# Fitting a minibinder to a DUF2007 domain

The surface covered by this minibinder lies mostly along one helix of a DUF2007 domain-containing protein from Bacteroidota. An aromatic ring and aliphatic side chains sit there among polar neighbors, with a lysine-bearing helix alongside. The structures here are computed, and every effect on binding comes from a model's assessment of the interface, not from measurement.

The target sequence: MKTVARCSTHFQADVIKGNLENEGFHPVVFDNSMNSFLPVNTTNGKNLIDVRVPDQEYEAALAYLDTKKNQPD

The starting binder, 90 residues long: SSREFAKSVLEDFLKFIRNDPEVKKMLSEDEINDFIRILEETYEEMEGESPDVIFEEMYKRVKKKFSKKVVNKSFMQLLLIMEKKAEELN

Co-folded model of the target and the binder:
Amino acid sequence: MKTVARCSTHFQADVIKGNLENEGFHPVVFDNSMNSFLPVNTTNGKNLIDVRVPDQEYEAALAYLDTKKNQPD
Amino acid sequence: SSREFAKSVLEDFLKFIRNDPEVKKMLSEDEINDFIRILEETYEEMEGESPDVIFEEMYKRVKKKFSKKVVNKSFMQLLLIMEKKAEELN
């Protein structure tokens, strides 16, 4: 599994996951904020919610997401 | 302020929904008006909450009434609007 997007919220991750699913990809959301030693949601928390796809889908999913960022119309 | 950010994002999002050819292919004019009404009502009910909380509730509400395809496609544009406007604040 490889990360195609890093998100600060589950809302953002769910939207991206849903768009990938609409295109036939098989994304999963990984919440890395569940580190038991240090809470990642402190005041200095970072984007720790990943949207990941199977390795064989990685380049196509990235290309799809890049296409969405580059649609200026 | 976060209130001004959320309002600015919402205004651009509503403009997108009203004008996007792909949304118009998927939703009738009445459905577009209903989609917009849900977003505006949610914003007014939740004024004072953080932008992410407001937009997540909007997403949850429209998912109950509209197809997964049009909702996720539209909200992808919302995320892009949020990113662009957040960069303008730097």

The binder presents its fourth and fifth helices to the target. The fourth gathers around the target's Phe11, while the fifth runs past the target's Val15, Ile16 and Asn19 toward its Lys68 and Lys69. Each variant is built on, and compared with, the incumbent, meaning the best design so far.

## F55V and Y59W

What happens when one aromatic residue on the fourth helix shrinks and another grows? F55V with Y59W is predicted to bind much worse, and the starting design stays.

Val55 still meets the target's Phe11, and Trp59 adds the target's Asp14 to the tyrosine's partners, Phe11 and Val15. Elsewhere, binder Asn72 gains a hydrogen bond to the backbone of target Gly18, while binder Leu79 loses target Ile16. The new shapes may fit poorly around Phe11, but the blame cannot be divided.

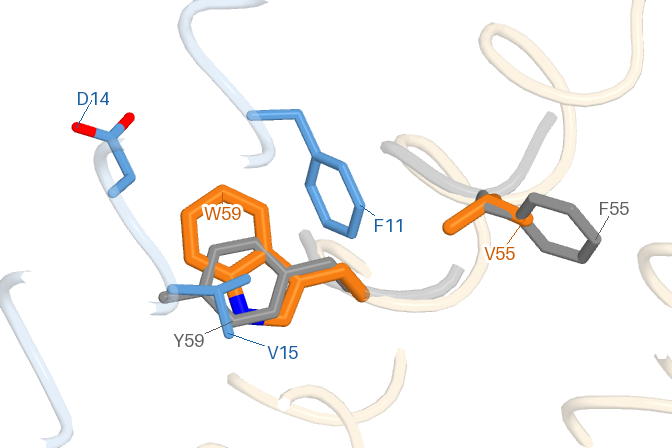
Y59W and F55V beside the target's Phe11, Asp14 and Val15, with old side chains in gray, new ones in orange and target residues in blue. Throughout, dashed lines are the polar contacts of just the one model drawn; some don't hold up in repeat predictions, and the text doesn't count them.

## F55L

Can leucine stand in for the binder's Phe55? F55L is disfavored by the calculation and is dropped.

Leucine touches the target's Phe11 as the ring did, and binder Tyr59 and Met76 even pick up target Asp14 and Val15, respectively. These contacts do not explain the decline. Possibly a flat aromatic face suits Phe11 better than a branched chain does.

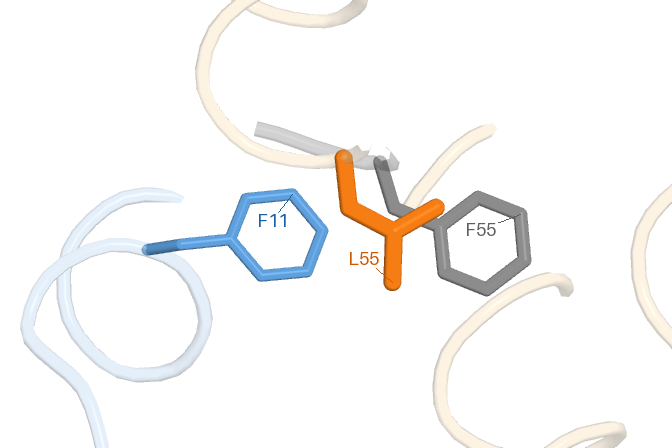
F55L next to the target's Phe11.

## F75M and E83L

How does the fifth helix respond to F75M with E83L? Predicted binding is sharply reduced, so neither is kept.

In the incumbent, binder Phe75 rests on the target's Phe11 and Val15, and binder Glu83 only grazes the target's Lys69. The variant cannot be placed reliably on the target. Losing a rigid ring could matter, as could losing an acid near a lysine.

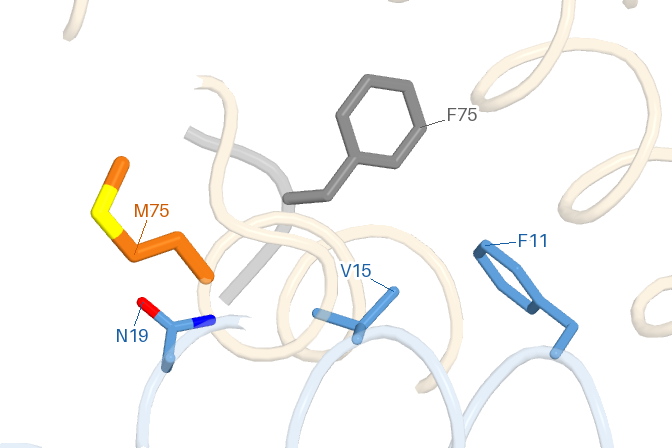
F75M, with the variant laid onto the earlier design's pose, near the target's Phe11, Val15 and Asn19.

## K69T and F75M

What if F75M is paired with K69T instead? This variant is predicted to bind worse than the incumbent and is set aside.

Binder position 69 just brushes the target's Asn22 as either lysine or threonine. Met75 retains the target's Phe11 and Val15, but binder Leu79 slips off target Ile16. Since position 69 is so peripheral, the flexible methionine is the likelier cause, though it is not tested alone.

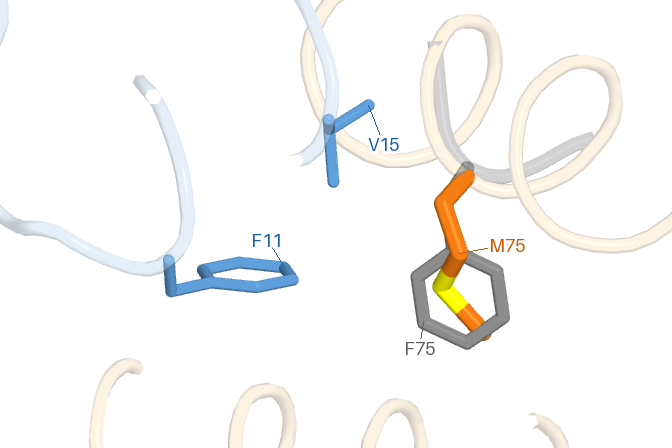
F75M against the target's Phe11 and Val15.

## K68S

Does the binder's own Lys68 matter? K68S leaves predicted binding essentially unchanged, and the incumbent keeps its lysine.

The long side chain only skims the target's Asn22, and serine has no lasting partner. Binder Met76 gains target Val15 without evident benefit. This edge position appears to contribute little.

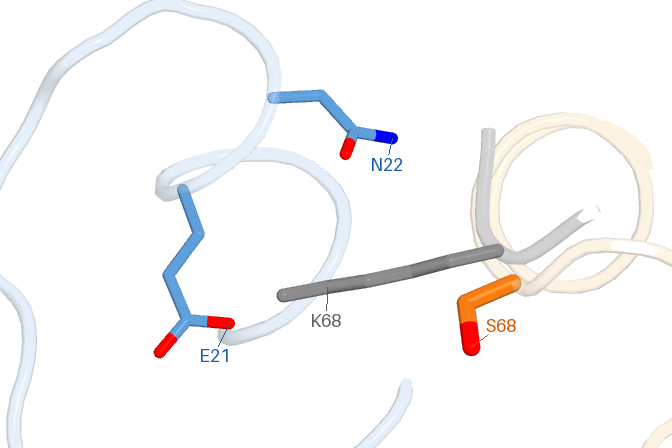
K68S near the target's Glu21 and Asn22.

## N72L

What does leucine do in place of the binder's Asn72? N72L is predicted to be advantageous, and this variant becomes the incumbent.

Asparagine lies against the target's Gly18, with a backbone hydrogen bond to target Asn19. Leucine preserves both and also reaches target Val15. In addition, binder Tyr59 forms a hydrogen bond with target Asp14, and binder Met76 contacts Val15. Glycine leaves an open spot on a helix, and leucine plausibly covers it while extending the nonpolar packing around Val15.

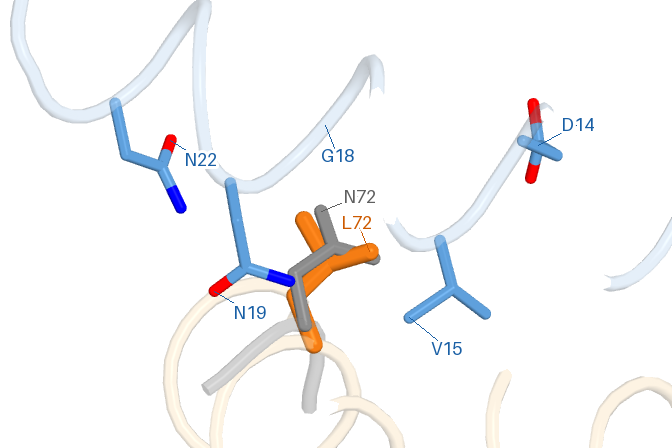
N72L among the target's Asp14, Val15, Gly18, Asn19 and Asn22.

## L80A

How much depends on the bulk of the binder's Leu80? L80A is predicted to be tolerated, but offers no gain and is not adopted.

Leucine leans on the target's Lys68 and Lys69, whereas alanine hardly reaches Lys68. Binder Met76 now contacts that lysine, which may compensate for the lost packing.

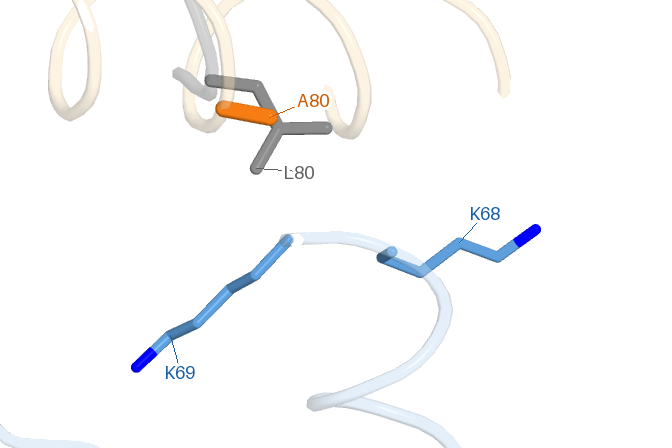
L80A facing the target's Lys68 and Lys69.

## E56L and L79Q

What comes of making binder position 56 nonpolar and position 79 polar? E56L with L79Q is predicted to be severely damaging, and both are discarded.

Glu56 had flanked the target's Phe11, and Leu79 had nestled among target Phe11, Gln12, Val15 and Ile16. No dependable arrangement emerges for the variant. Burying an amide in that largely hydrophobic patch is probably costly, although E56L may contribute.

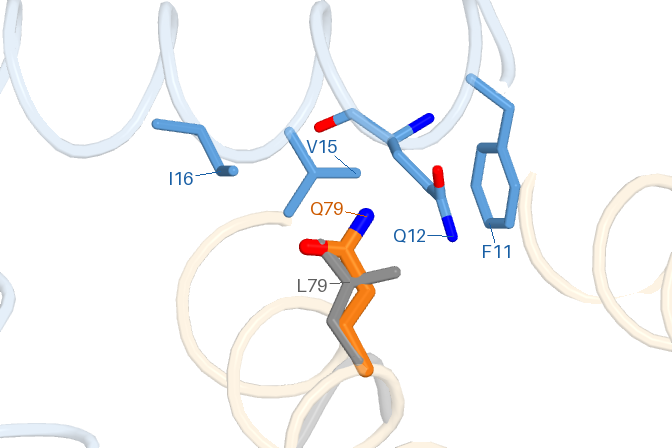
L79Q beside the target's Phe11, Gln12, Val15 and Ile16.

## F75W and M76Q

Is there room for a larger ring with a polar neighbor? F75W with M76Q is strongly disfavored by the calculation, and the incumbent stands.

The binder's Phe75 covers target Phe11 and Val15, and its Met76 covers target Val15, Ile16 and Asn19. After the replacements, the model finds no convincing way to dock the binder. Tryptophan may crowd the interface, glutamine may be too polar for it, or both.

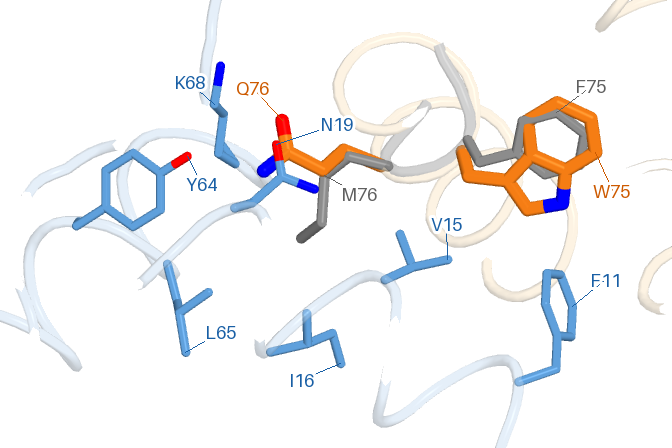
M76Q and F75W, with the variant laid onto the earlier design's pose, near the target's Phe11, Val15, Ile16, Asn19, Tyr64, Leu65 and Lys68.

## F55Q and L72M

How do the more flexible side chains of F55Q and L72M fare? Predicted binding is reduced, and neither is carried forward.

Gln55 stays against the target's Phe11, and Met72 reproduces leucine's contacts with target Val15, Gly18 and Asn19. Binder Lys68 gains a salt bridge to target Glu21, while binder Met76 loses target Ile16. The missing ring at 55 would fit the F55L result, but methionine's share is unknown.

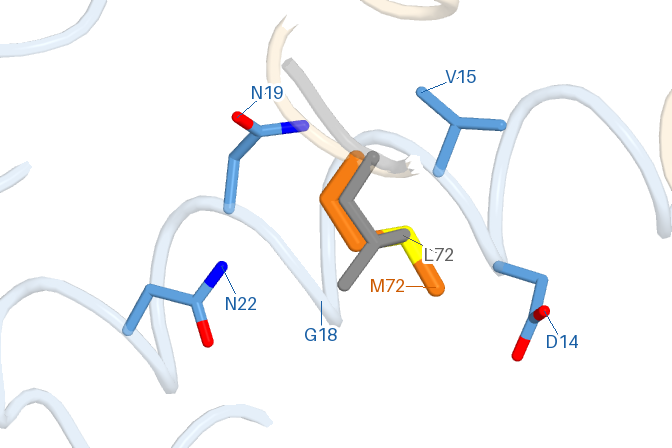
L72M among the target's Asp14, Val15, Gly18, Asn19 and Asn22.

## D52E and F75L

What follows from the seemingly conservative pair D52E and F75L? The variant is predicted to bind worse, so the incumbent remains.

Binder Asp52 touches Thr9 in a target loop, but the longer glutamate finds no stable partner. Leu75 keeps target Phe11 and Val15, while binder Tyr59 loses its hydrogen bond to target Asp14. Preserving charge or hydrophobicity may not suffice when shape changes.

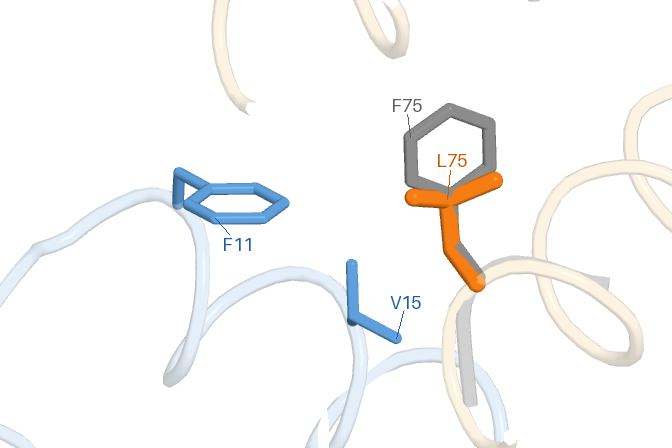
F75L against the target's Phe11 and Val15.

## L72H and M76N

Can polar side chains serve at binder positions 72 and 76? L72H with M76N greatly reduces predicted binding and is rejected.

Leu72 and Met76 together span the target's Val15, Ile16, Gly18 and Asn19. With histidine and asparagine, the binder's placement becomes uncertain. Polar groups here would probably shed water without finding enough hydrogen bonds in return.

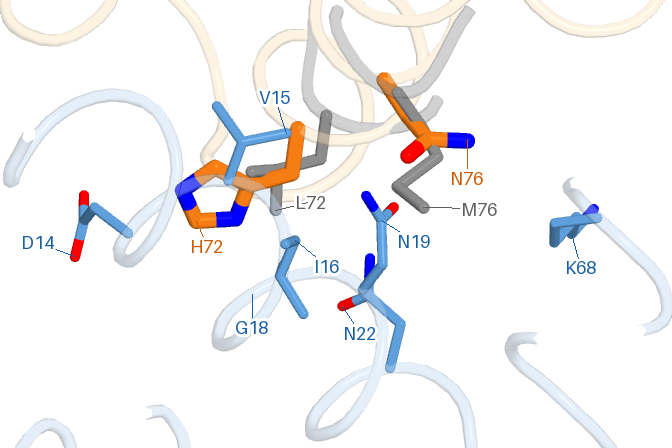
L72H and M76N near the target's Asp14, Val15, Ile16, Gly18, Asn19, Asn22 and Lys68.

## K73H and Q77K

What if a positive charge moves one turn along the fifth helix? K73H with Q77K is favored by the calculation, and the pair enters the incumbent.

Binder position 73 has only a glancing contact with target Asn19, before and after. Gln77 had no regular partner, whereas Lys77 forms a salt bridge with Asp73 in the target's tail. That bridge is a natural explanation. Removing binder Lys73, which sat near the target's Lys68 in the starting design, might also ease repulsion.

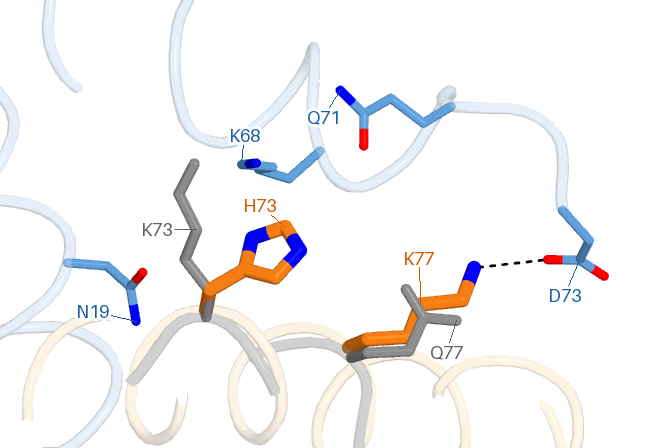
Q77K and K73H near the target's Asn19, Lys68, Gln71 and Asp73.

## F55I

Does isoleucine suit binder position 55? F55I is predicted to be damaging, and phenylalanine stays.

Ile55 still touches the target's Phe11, but the surroundings loosen. Binder Asp52 loses target Thr9, binder Leu79 loses Phe11, and the hydrogen bond from binder Tyr59 to target Asp14 disappears. The ring may help seat its neighbors as well as make its own contact.

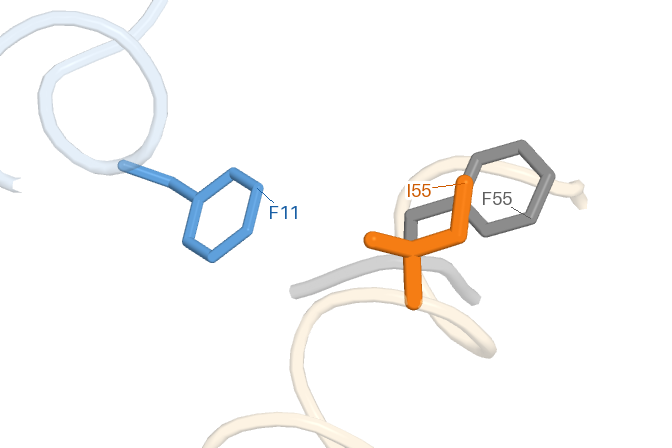
F55I next to the target's Phe11.

## M76Y and K77Y

What do adjacent tyrosines do on the fifth helix? M76Y with K77Y is disfavored by the calculation and goes no further.

Tyr76 keeps the target's Ile16, trades target Asn19 for Leu65 and Lys68, and hydrogen bonds to the Leu65 backbone. Tyr77 gives up the salt bridge to target Asp73 and scarcely meets target Lys68. The lost charge pair may outweigh the new packing, or tyrosine may simply be too bulky at 76.

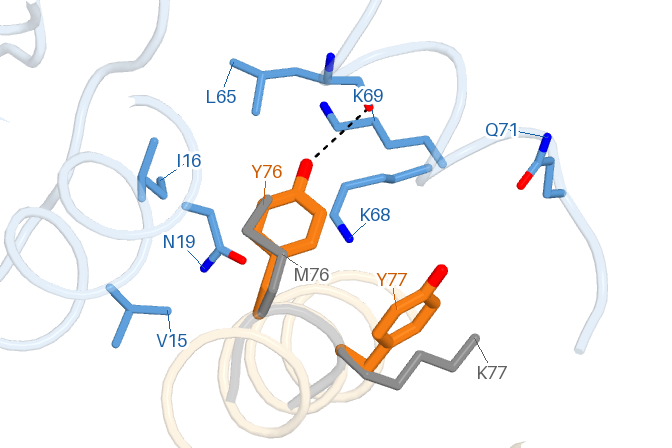
M76Y and K77Y beside the target's Val15, Ile16, Asn19, Leu65, Lys68, Lys69 and Gln71.

## M76L and L80I

How does the aliphatic pair M76L and L80I compare? Predicted binding is improved, making this variant the incumbent.

Methionine at 76 contacts the target's Ile16 and Asn19, while leucine contacts Asn19 and the target's Lys68. Ile80 retains the target's Lys68 and Lys69, and binder Lys84 gains a hydrogen bond to the backbone of that Lys69. Branched side chains may settle well against the hydrocarbon stems of these lysines, though the credit belongs to the pair.

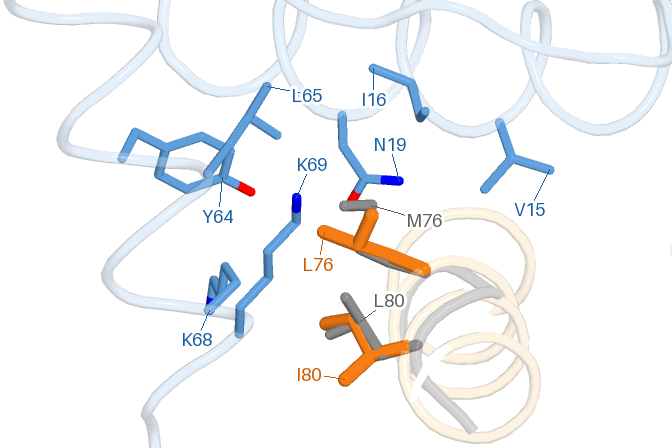
M76L and L80I near the target's Val15, Ile16, Asn19, Tyr64, Leu65, Lys68 and Lys69.

## Y59T and I80M

What results from combining Y59T with I80M? The variant is predicted to bind far worse, and the incumbent is retained.

Thr59 keeps the target's Phe11 but loses Val15 and the hydrogen bond to Asp14. Met80 holds only the target's Lys69. Binder Phe55 also leaves Phe11, binder Leu72 leaves Val15, and binder Lys84 loses its hydrogen bond. Because position 80 tolerated alanine earlier, the missing tyrosine is the stronger suspect.

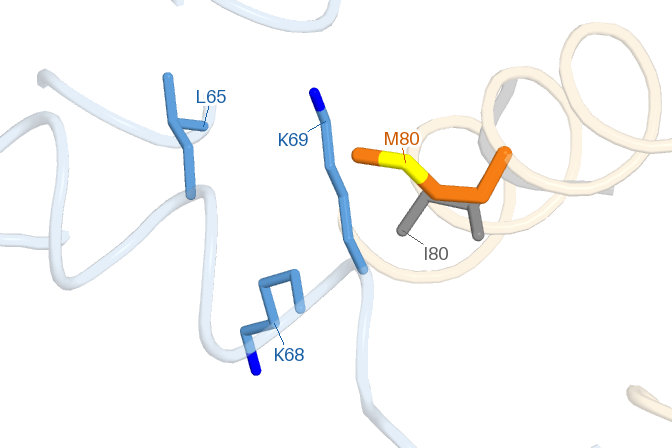
I80M beside the target's Leu65, Lys68 and Lys69.

## F55W

Can binder position 55 take a bigger ring? F55W leaves predicted binding about the same, so the incumbent keeps phenylalanine.

Tryptophan lies against the target's Phe11 just as phenylalanine does. Given the declines with leucine and isoleucine, this suggests that an aromatic face matters here and extra size adds little.

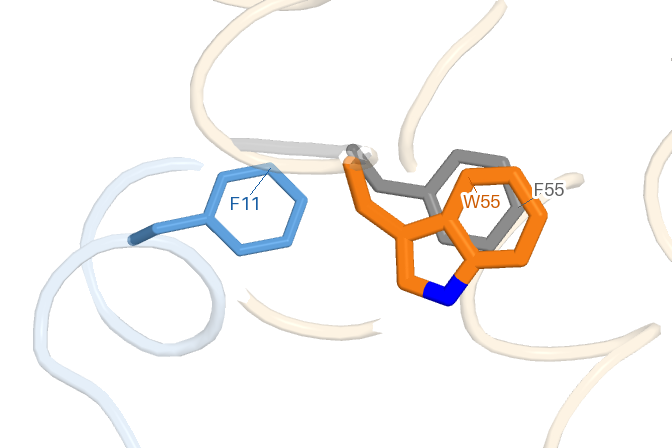
F55W next to the target's Phe11.

## The final design

The best design overall carries N72L, K73H, M76L, Q77K and L80I. It is predicted to bind far better than the start, and its interface is modelled with confidence.

Its sequence: SSREFAKSVLEDFLKFIRNDPEVKKMLSEDEINDFIRILEETYEEMEGESPDVIFEEMYKRVKKKFSKKVVLHSFLKLLIIMEKKAEELN

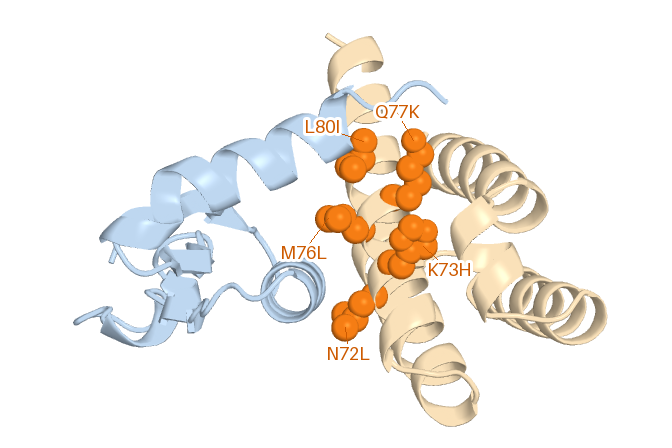
The whole final complex, with the target in pale blue, the binder in pale orange and side chains that differ from the start as orange spheres.

## What this target wants from a binder

The predictions favor a hydrophobic cover over the target's Phe11 and Val15. Binder position 55 does best with an aromatic ring, and leucine at 72 extends the cover across target Gly18. Tyr59, Phe75 and Leu79 complete it, with the tyrosine also hydrogen bonding to target Asp14. These three look worth keeping, although they are only ever replaced alongside another residue.

Beside the target's Lys68 and Lys69, the calculation favors leucine at binder position 76 together with isoleucine at 80, though 80 also tolerates alanine. Around the rim, the final model pairs opposite charges: binder Lys77 with target Asp73, binder Lys63 with target Asp14, and binder Glu83 with target Lys69.

The predictions argue against aliphatic replacements at binder position 55 and, on the evidence of paired changes, against polar amides at 76 or 79, a small residue at 59, and anything tried in place of Phe75.